# A minibinder for the Hcy-binding domain-containing protein of Candidatus Aerophobetes

Target sequence: MADNFRKLLQKEGVIVFDGAMGTILQDKDIPQGSPLEELNLTEPNKVADVHLSYAEVGVDVVETNTFGANRIKLSRYNLRSKMEAINREGVRIAKETVPSCLVGASIGPLGTLIEPWGDLSLNEAYSVFKEQIGSASKAGADLIVIETMMYIKEAEAAVLAARDVCELPIVCQVTFAENGRTLMGEDPDTVLSALEDLKIDALGANCSVGPDSLLPVAEKISLKAHLPLIFQPNAGQPQLKNGRTGYPVLPQQFSDWMEKFVELGVKIIGGCCGTTPAHLKAVVSRHKLVNSS

Starting binder sequence: MKKYSRRVRLFIDALDKLIKSDPSLEELFEFFKEYFREYWDDLSQEETEEIIALFRERIKQVAREKGDLDEDEYRRAFDDFIFALFPSR

Predicted starting complex, target first:
């Protein structure tokens, strides 16, 4: 089978990933005590509607509703036995609803720390990632999107697990706090040095911060990186107002910020928390012009 | 043969002093959150890693000594706290 994502990486121009799933779904009635990923089984049409809304604004890739669908995080909701089904259905919904897009299987952090900072052994972390990634690969995902990894050791475990169970393209993203460092204090140069040679197809960062805080990270990485880069920032810092989380960066402002990432040579752009189809519409309109080179 | 920097040793001393006052889990997490927020920009990578590991070990010791929650309950609380420091999707 042709590797459509790797072919897309070879073309001129930027690739646009989708934005947040949870931001759109938060305005709907989601049962308390249920993870968003269970909606793949209980409310598949709501998940499909989100994918459709991003596809309609012209994104190239949609990410599945599977971010936390590993056995550790699902066990907290008594959903461990449904891990394979949740991942399979997440991929199926995306592929069936938006066949015009490539489908990236979203693989988020484990939800517990690996030794020595926590109790999870490296072998267990590897096994947990293999289970989720294997399920998504079997279901027909076009690429693996490892994202929001909290520290290098976690990202390495996820990448190695993906290499062991599939030949799909791998996008690997860690998350940086406002000070430009991961949970374990790793700076962008350290992250790049550790991860760029692990046979991944793109490297970068997503979530935790808005584009203003993430841009310096992108500047630092772009000076030295030998592979395609990806950045999917939040729509600014979250603000709690009347018990609800809001994000202050508006669609046009977001697009203005993402232009700065494109000017650095970043190949893949998109959004994380607080972004909506309107934000991605503004990005697509600016960076996928009919006559641009 | 130095095991910990001065900054890490001061963290240990402050945490051990707090533990002697018989704090709640919430008080322990608030202490760590305030310390981490205040000093995170100044910590080296090694210091950050050490402080996280030391805090986890102290929480386990408190759980064992009190015996009112099992270690899995303390581990889940620790994990919840750590991941709440980073907003996710």
């Amino acid at each position: 089978m042709a590797d459509n994502f790797r072919k897309l990486l070879q073309k001129e121009g930027v690739i646009v990933f989708d934005g947040a799933m949870g931001t759109i779904l938060q305005d709907k009635d989601i049962p308390q005590g249920s993870p968003l990923e269970e909606l793949n089984l209980t409310e598949p049409n709501k998940v499909a509607d989100v994918h459709l809304s991003y596809a309609e604004v012209g994104v190239d890739v949609v990410e599945t509703n599977t971010f936390g669908a590993n056995r550790i995080k699902l066990s907290r909701y008594n959903l461990r036995s449904k891990m394979e089904a949740i991942n399979r259905e997440g991929v199926r919904i995306a592929k069936e609803t938006v066949p015009s897009c490539l489908v990236g299987a979203s693989i988020g952090p484990l939800g517990t720390l690996i030794e020595p900072w926590g109790d999870l052994s490296l072998n267990e972390a590897y096994s947990v990632f293999k289970e989720q990634i294997g399920s998504a690969s079997k279901a027909g995902a076009d690429l693996i999107v490892i994202e929001t990894m909290m520290y290098i050791k976690e990202a390495e475990a996820a990448v190695l697990a993906a290499r062991d169970v599939c030949e799909l393209p791998i996008v690997c993203q860690v998350t940086f706090a406002e000070n430009g460092r991961t949970l374990m204090g790793e700076d962008p140069d350290t992250v790049l040095s550790a991860l760029e040679d692990l046979k991944i197809d793109a490297l970068g960062a997503n979530c935790s911060v808005g584009p203003d805080s993430l841009l310096p990270v992108a500047e630092k990485i772009s000076l030295k990186a030998h592979l395609p880069l990806i950045f999917q920032p939040n729509a600014g810092q979250p603000q709690l107002k009347n018990g609800r989380t809001g994000y202050p960066v508006l669609p046009q402002q977001f697009s203005d910020w993402m232009e700065k990432f494109v000017e650095l040579g970043v190949k893949i752009i998109g959004g994380c928390c607080g972004t909506t189809p309107a934000h991605l519409k503004a990005v697509v309109s600016r960076h996928k012009l009919v006559n641009s080179s | 043969m130095k095991k910990y920097s001065r900054r890490v040793r001061l963290f240990i001393d402050a945490l051990d002093k707090l533990i002697k006052s018989d704090p709640s889990l919430e008080e322990l997490f608030e202490f760590f959150k305030e310390y981490f927020r205040e000093y995170w920009d100044d910590l080296s990578q090694e210091e950050t890693e050490e402080i996280i590991a030391l805090f986890r070990e102290r929480i386990k010791q408190v759980a064992r000594e009190k015996g009112d929650l099992d270690e899995d309950e303390y581990r889940r609380a620790f994990d919840d706290f750590i991941f709440a420091l980073f907003p996710s999707r």

All structures and outcomes here were computed, and none came from a binding measurement.

## Helix 4 and the target's Gly111–Leu113 loop

The first candidate combined p.Gln45Phe, p.Lys60Glu, p.Arg76His and p.Phe83Gln in the binder. On the target, Gln45 had touched Gly185 and Glu186, Lys60 had formed a salt bridge with Asp119, and Phe83 had packed against Gly111, Thr112, Leu113 and Met150. The binder's Arg76 had lain against the target's own Arg76.

Given these replacements, the model expected diminished binding, and the starting sequence remained the working design. Glu60 put a negative charge beside Asp119, while Gln83 gained hydrogen bonds but left Thr112 and Leu113. Either change could have contributed.

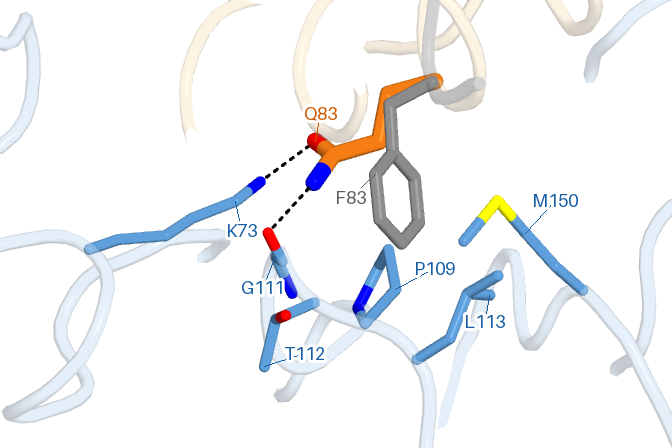
The p.Phe83Gln site near target Lys73, Gly111 and Met150, with the old side chain gray, the new one orange and target residues blue. Here and below, any dashes link polar atoms that lie close in one sampled model; the description keeps to bonds found in a majority of the models.

Next, p.Phe83Ile alone changed that same helix 4 ring. It was worth a look because it impaired predicted binding, and it was dropped. Ile83 reached only Gly111 and Met150, suggesting that a hydrophobic side chain also needed enough size to span this patch.

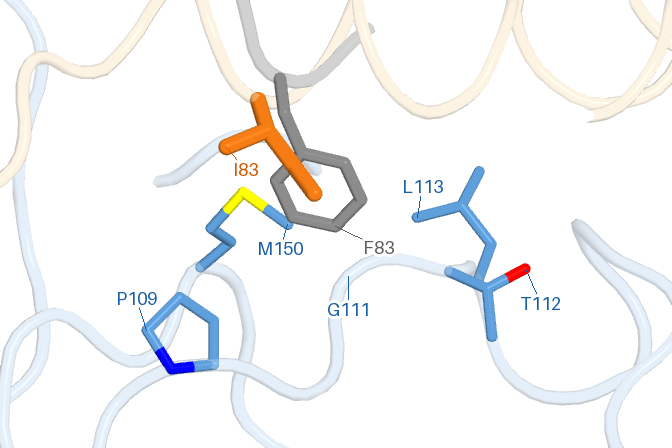
The p.Phe83Ile site with target Gly111, Thr112, Leu113 and Met150.

## Helix 3 and the target's Trp117 and Met184 loops

The replacement p.Arg56Tyr changed a residue that had touched target Gly118 and formed a salt bridge with Asp119. According to the prediction, this variant bound far better, and it became the working design. Tyr56 packed along target Trp117, Gly118 and Asp119 and hydrogen-bonded to Asp119, while binder Ala53 met target Pro116. The ring probably covered more of the loop while its hydroxyl still served the carboxylate.

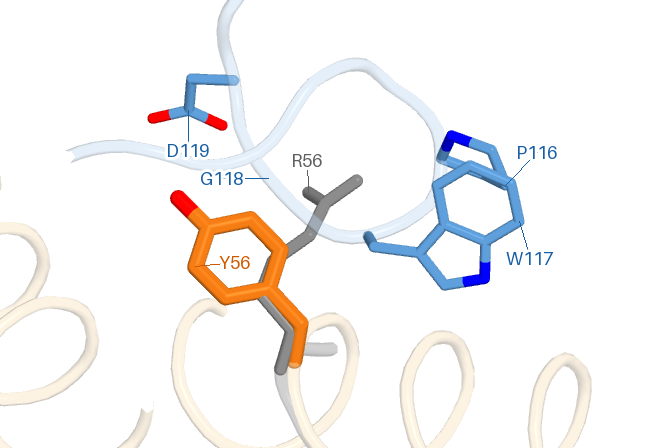
The p.Arg56Tyr site with target Pro116, Trp117, Gly118 and Asp119.

The binder was then altered by p.Thr48Ile, where threonine had rested on target Met184 and Gly185. Its predicted grip stayed about the same, and the replacement was set aside. Ile48 touched only Met184, so the added hydrophobic bulk apparently found little to cover.

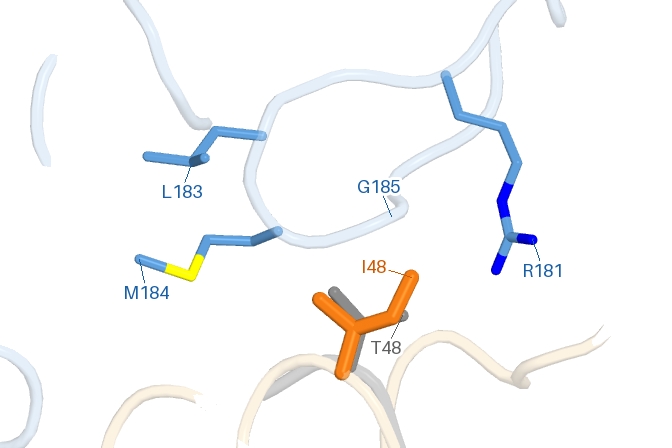
The p.Thr48Ile site with target Met184 and Gly185.

With p.Ala53Arg, a long, charged side chain replaced the alanine against target Pro116. Predicted target engagement was comparable to that of the working design, which was retained. Arg53 still touched Pro116 and found no acidic partner, which may explain the lack of effect.

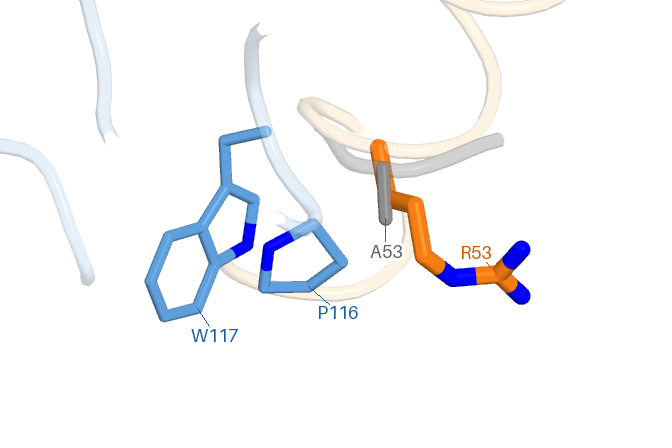
The p.Ala53Arg site with target Pro116 and Trp117.

## Helix 4 and the neighbouring helices

Binder Asp79, changed by p.Asp79Asn, had packed against and hydrogen-bonded to target Thr112. Given this replacement, the model expected weaker binding, so Asp79 stayed. Asn79 kept both interactions, and the contacts did not explain the loss. The negative charge may have mattered near the target's Arg76.

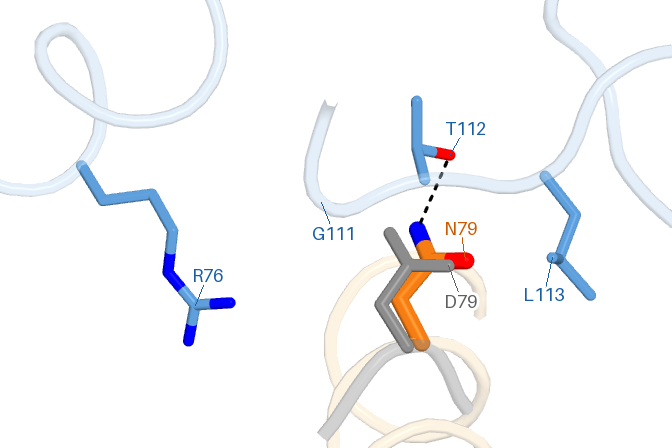
The p.Asp79Asn site with target Arg76, Gly111 and Thr112.

Another candidate joined p.Lys60Arg, p.Arg75Leu, p.Arg76Ala and p.Ile82Leu. Binder Lys60 and Arg75 had both met target Asp119, binder Arg76 had faced its namesake, and Ile82 had packed on target Leu113 and Leu183. The set merited attention because it greatly impaired predicted binding, and it was discarded.

Arg60 kept the salt bridge and Leu82 kept both leucine contacts, but Leu75 left Asp119. Binder Glu49 and Ile52 also lost contacts with target Trp117. The interface may have shifted, though no single replacement could be blamed.

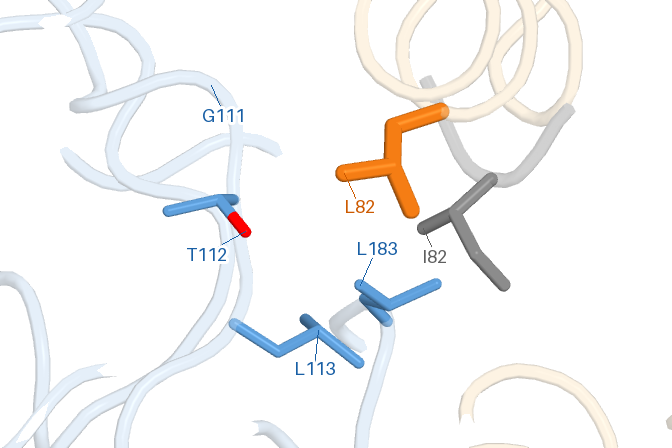
The p.Ile82Leu site with target Leu113 and Leu183.

The replacements p.Asp41Asn, p.Ile52Glu, p.Arg76Gln and p.Pro87Leu came together. Asp41 had hydrogen-bonded to target Asn179, Ile52 had nestled against Trp117, Leu183 and Met184, and Pro87 had touched Ser208 and Pro238. Binder Arg76 had still faced the target's arginine.

According to the prediction, this variant bound far worse than the working design, and it was dropped. The model could not place it reliably, so no new contacts could be read. Burying a glutamate among the hydrophobic partners of position 52 was a plausible but unisolated cause.

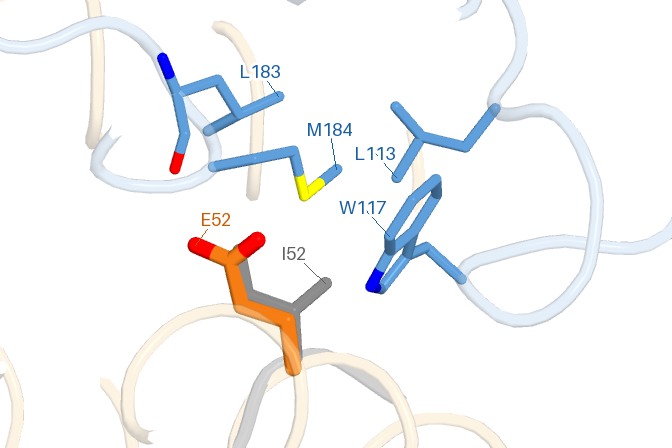
The p.Ile52Glu site with target Trp117, Leu183 and Met184.

The binder was next altered by p.Arg37Asn, p.Tyr39Glu, p.Phe78Val and p.Phe83Ile. Arg37 and Tyr39, in helix 2, had made no lasting target contact. Phe78 had leaned on target Leu113, and Phe83 on Gly111, Thr112 and Met150. The predicted grip was greatly loosened, and the candidate was discarded.

Val78 no longer held Leu113, and Ile83 again missed Thr112. Shrinking both rings probably left this loop poorly covered, although the helix 2 replacements may also have contributed.

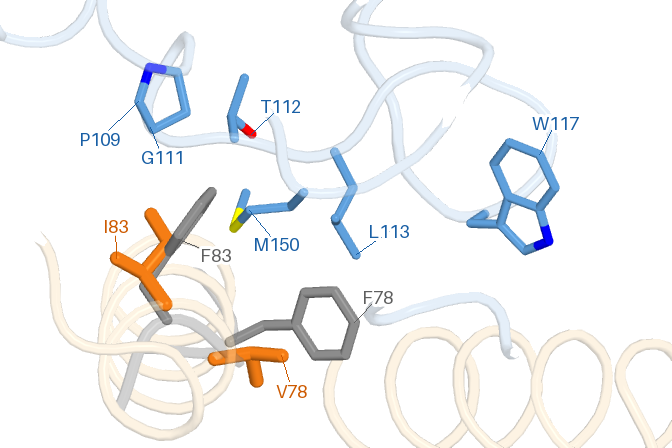
The p.Phe83Ile and p.Phe78Val sites with target Gly111, Thr112, Leu113 and Met150.

The replacement p.Phe86Met changed a ring seated among target Met150, Thr175, Ala177, Thr182 and Leu183. Its predicted effect on engagement was negligible, and Phe86 stayed. Met86 kept those partners and added Phe176, suggesting that a flexible hydrophobic chain could fill this site about as well.

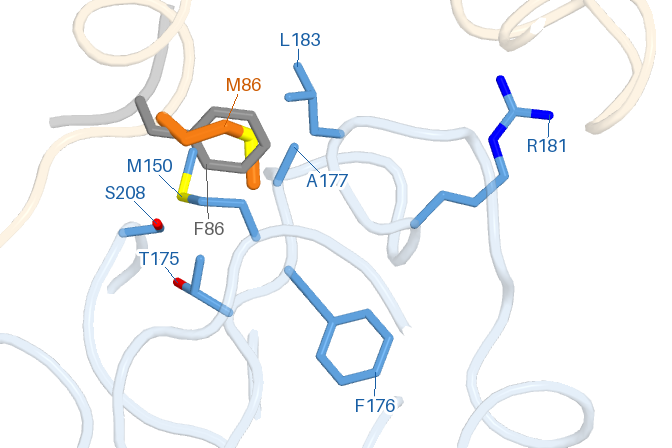
The p.Phe86Met site with target Met150, Thr175, Phe176, Ala177 and Leu183.

## Helix 3 and the target's Arg181–Glu186 stretch

One candidate combined p.Leu43Met, p.Thr48Ile, p.Glu49Gln and p.Glu57Gln. Leu43, in the loop before helix 3, had made a backbone hydrogen bond to target Arg181, and Thr48 had touched Met184 and Gly185. Glu49 had contacted Trp117 and Met184 close to the like-charged Glu186, while Glu57 had no regular partner.

Given these replacements, the model expected improved binding, and all were carried into the working design. Met43 kept the backbone bond, and Ile48 touched Met184. Gln49 kept its hold on Trp117, added a hydrogen bond to the Met184 backbone and removed the negative charge beside Glu186. That made it a likely contributor, though it was not tested alone.

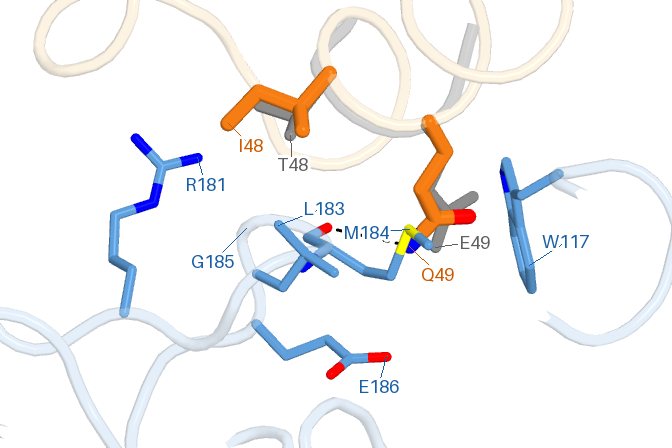
The p.Glu49Gln and p.Thr48Ile sites with target Trp117, Met184, Gly185 and Glu186.

The reversion p.Ile48Thr then replaced the isoleucine lying on target Met184. It was informative because it scarcely moved predicted binding, and Ile48 stayed. Thr48 regained Gly185. The two residues had now performed alike in both backgrounds, so the preceding gain probably arose elsewhere.

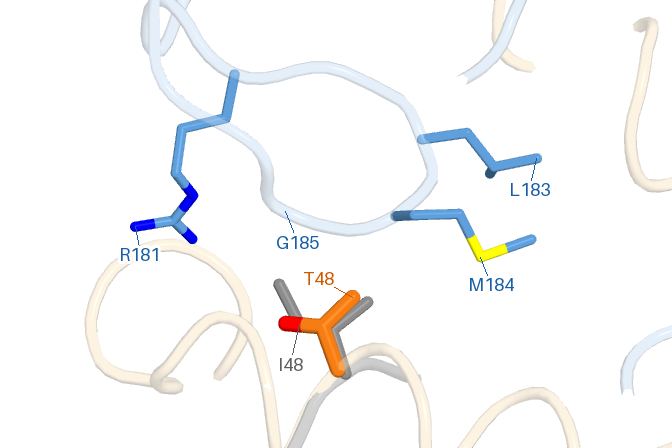
The p.Ile48Thr site with target Met184 and Gly185.

## The ends of the binder

In helix 1, p.Arg9Gln changed a residue with no persistent target contact. According to the prediction, this variant bound much like the working design, and it was not adopted. Gln9 likewise stayed clear of the target, which presumably explained the result.

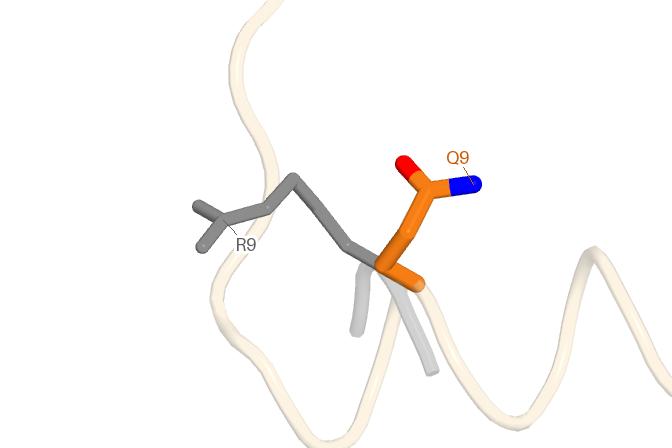
The p.Arg9Gln site, with no target residue close enough to be drawn.

The binder's last residue was altered by p.Arg89Leu. The arginine had packed against target Phe67, Cys207 and Cys273. The predicted grip was tightened, and this candidate became the working design. Leu89 only grazed target Ala177 and Glu178, so new packing hardly explained the gain. Withdrawing a charged group from a largely nonpolar spot may have helped.

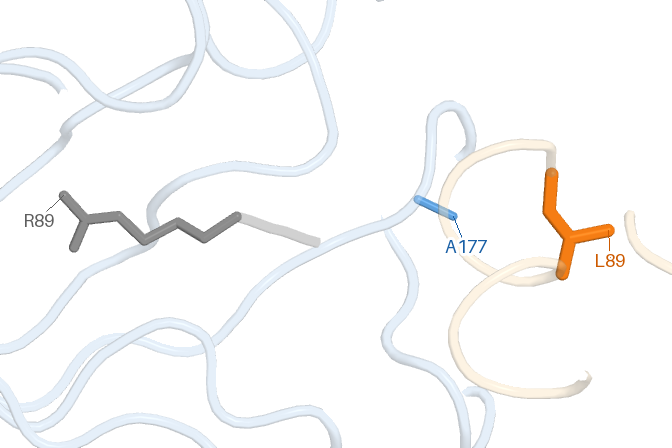
The p.Arg89Leu site near target Ala177, with the old binder laid onto the new pose.

## Around the target's Trp117 and Arg76

A further candidate carried p.Phe29Met, p.Tyr56Asn, p.Arg76Ile and p.Ala77Lys. Phe29 and Ala77 had no consistent target partners, Tyr56 had covered target Trp117 through Asp119, and binder Arg76 had lain against the target's Arg76. Predicted engagement was reduced relative to the working design, which was retained.

Asn56 hydrogen-bonded to the Trp117 backbone but lost the ring's packing and its bond to Asp119, and Ile76 only brushed the target. Losing tyrosine was a likely cause, given its earlier benefit, but this candidate did not isolate it.

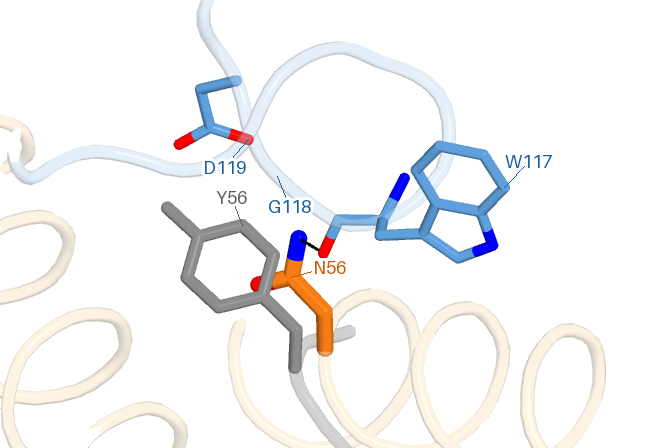
The p.Tyr56Asn site with target Trp117, Gly118 and Asp119.

The replacement p.Gln49Asp changed the glutamine that had packed on and hydrogen-bonded to target Trp117 and Met184. Given this change, the model expected diminished binding, so Gln49 stayed. Asp49 gained a further hydrogen bond to Trp117 but lost Met184. It was probably too short to bridge the two loops, and it returned a negative charge to the region of Glu186.

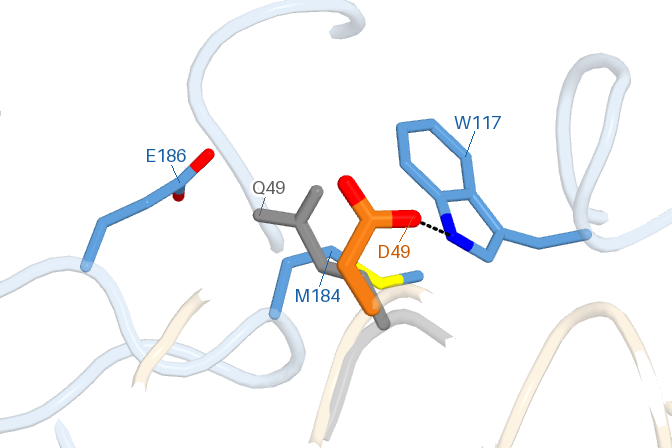
The p.Gln49Asp site with target Trp117, Met184 and Glu186.

On its own, p.Arg76Ile replaced the binder arginine that had sat against the like-charged target Arg76. It was notable because it left predicted binding about the same, and it was not adopted. Ile76 still packed on that arginine. The apparent repulsion therefore seemed to cost little, and this replacement alone was unlikely to explain the loss in the candidate containing p.Tyr56Asn.

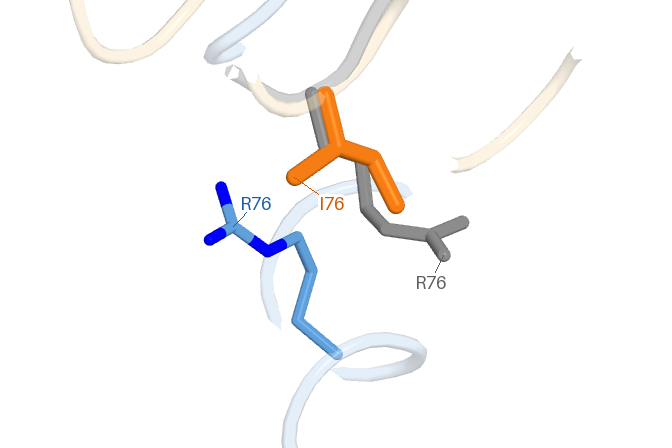
The binder's p.Arg76Ile site with target Arg76.

## The whole interface

The best design carried p.Leu43Met, p.Thr48Ile, p.Glu49Gln, p.Arg56Tyr, p.Glu57Gln and p.Arg89Leu. It was predicted to bind far better than the starting design, with a confidently modelled interface.

Final binder sequence: MKKYSRRVRLFIDALDKLIKSDPSLEELFEFFKEYFREYWDDMSQEEIQEIIALFYQRIKQVAREKGDLDEDEYRRAFDDFIFALFPSL

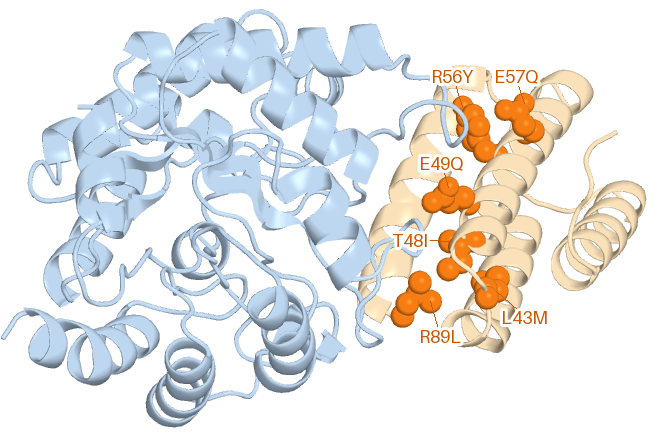
The whole final complex, with the target pale blue, the binder pale orange and the side chains that differ from the start as orange spheres.

The predictions favored aromatic coverage of the target's loops, with tyrosine at binder position 56 along Trp117–Asp119 and phenylalanine at 83 across Gly111–Leu113 and Met150. Position 86 accepted phenylalanine or methionine. Binder Trp40, Ile52, Phe78 and Ile82 supplied further hydrophobic packing around target Leu113, Trp117 and Leu183, though none was varied alone.

Among polar residues, the predictions favored a long, neutral glutamine at 49, bridging target Trp117 and Met184, and aspartate at 79 beside Thr112. Binder Lys60 and Asp80 remained paired with target Asp119 and Arg76, respectively. Leucine was preferred to arginine at 89, while positions 9, 48, 53 and 76 tolerated the single replacements tried.

The predictions argued against isoleucine at 83, aspartate at 49 and asparagine at 79. On the less certain evidence of combined replacements, they also discouraged smaller side chains at 56 and 78 and acidic ones at 52 and 60.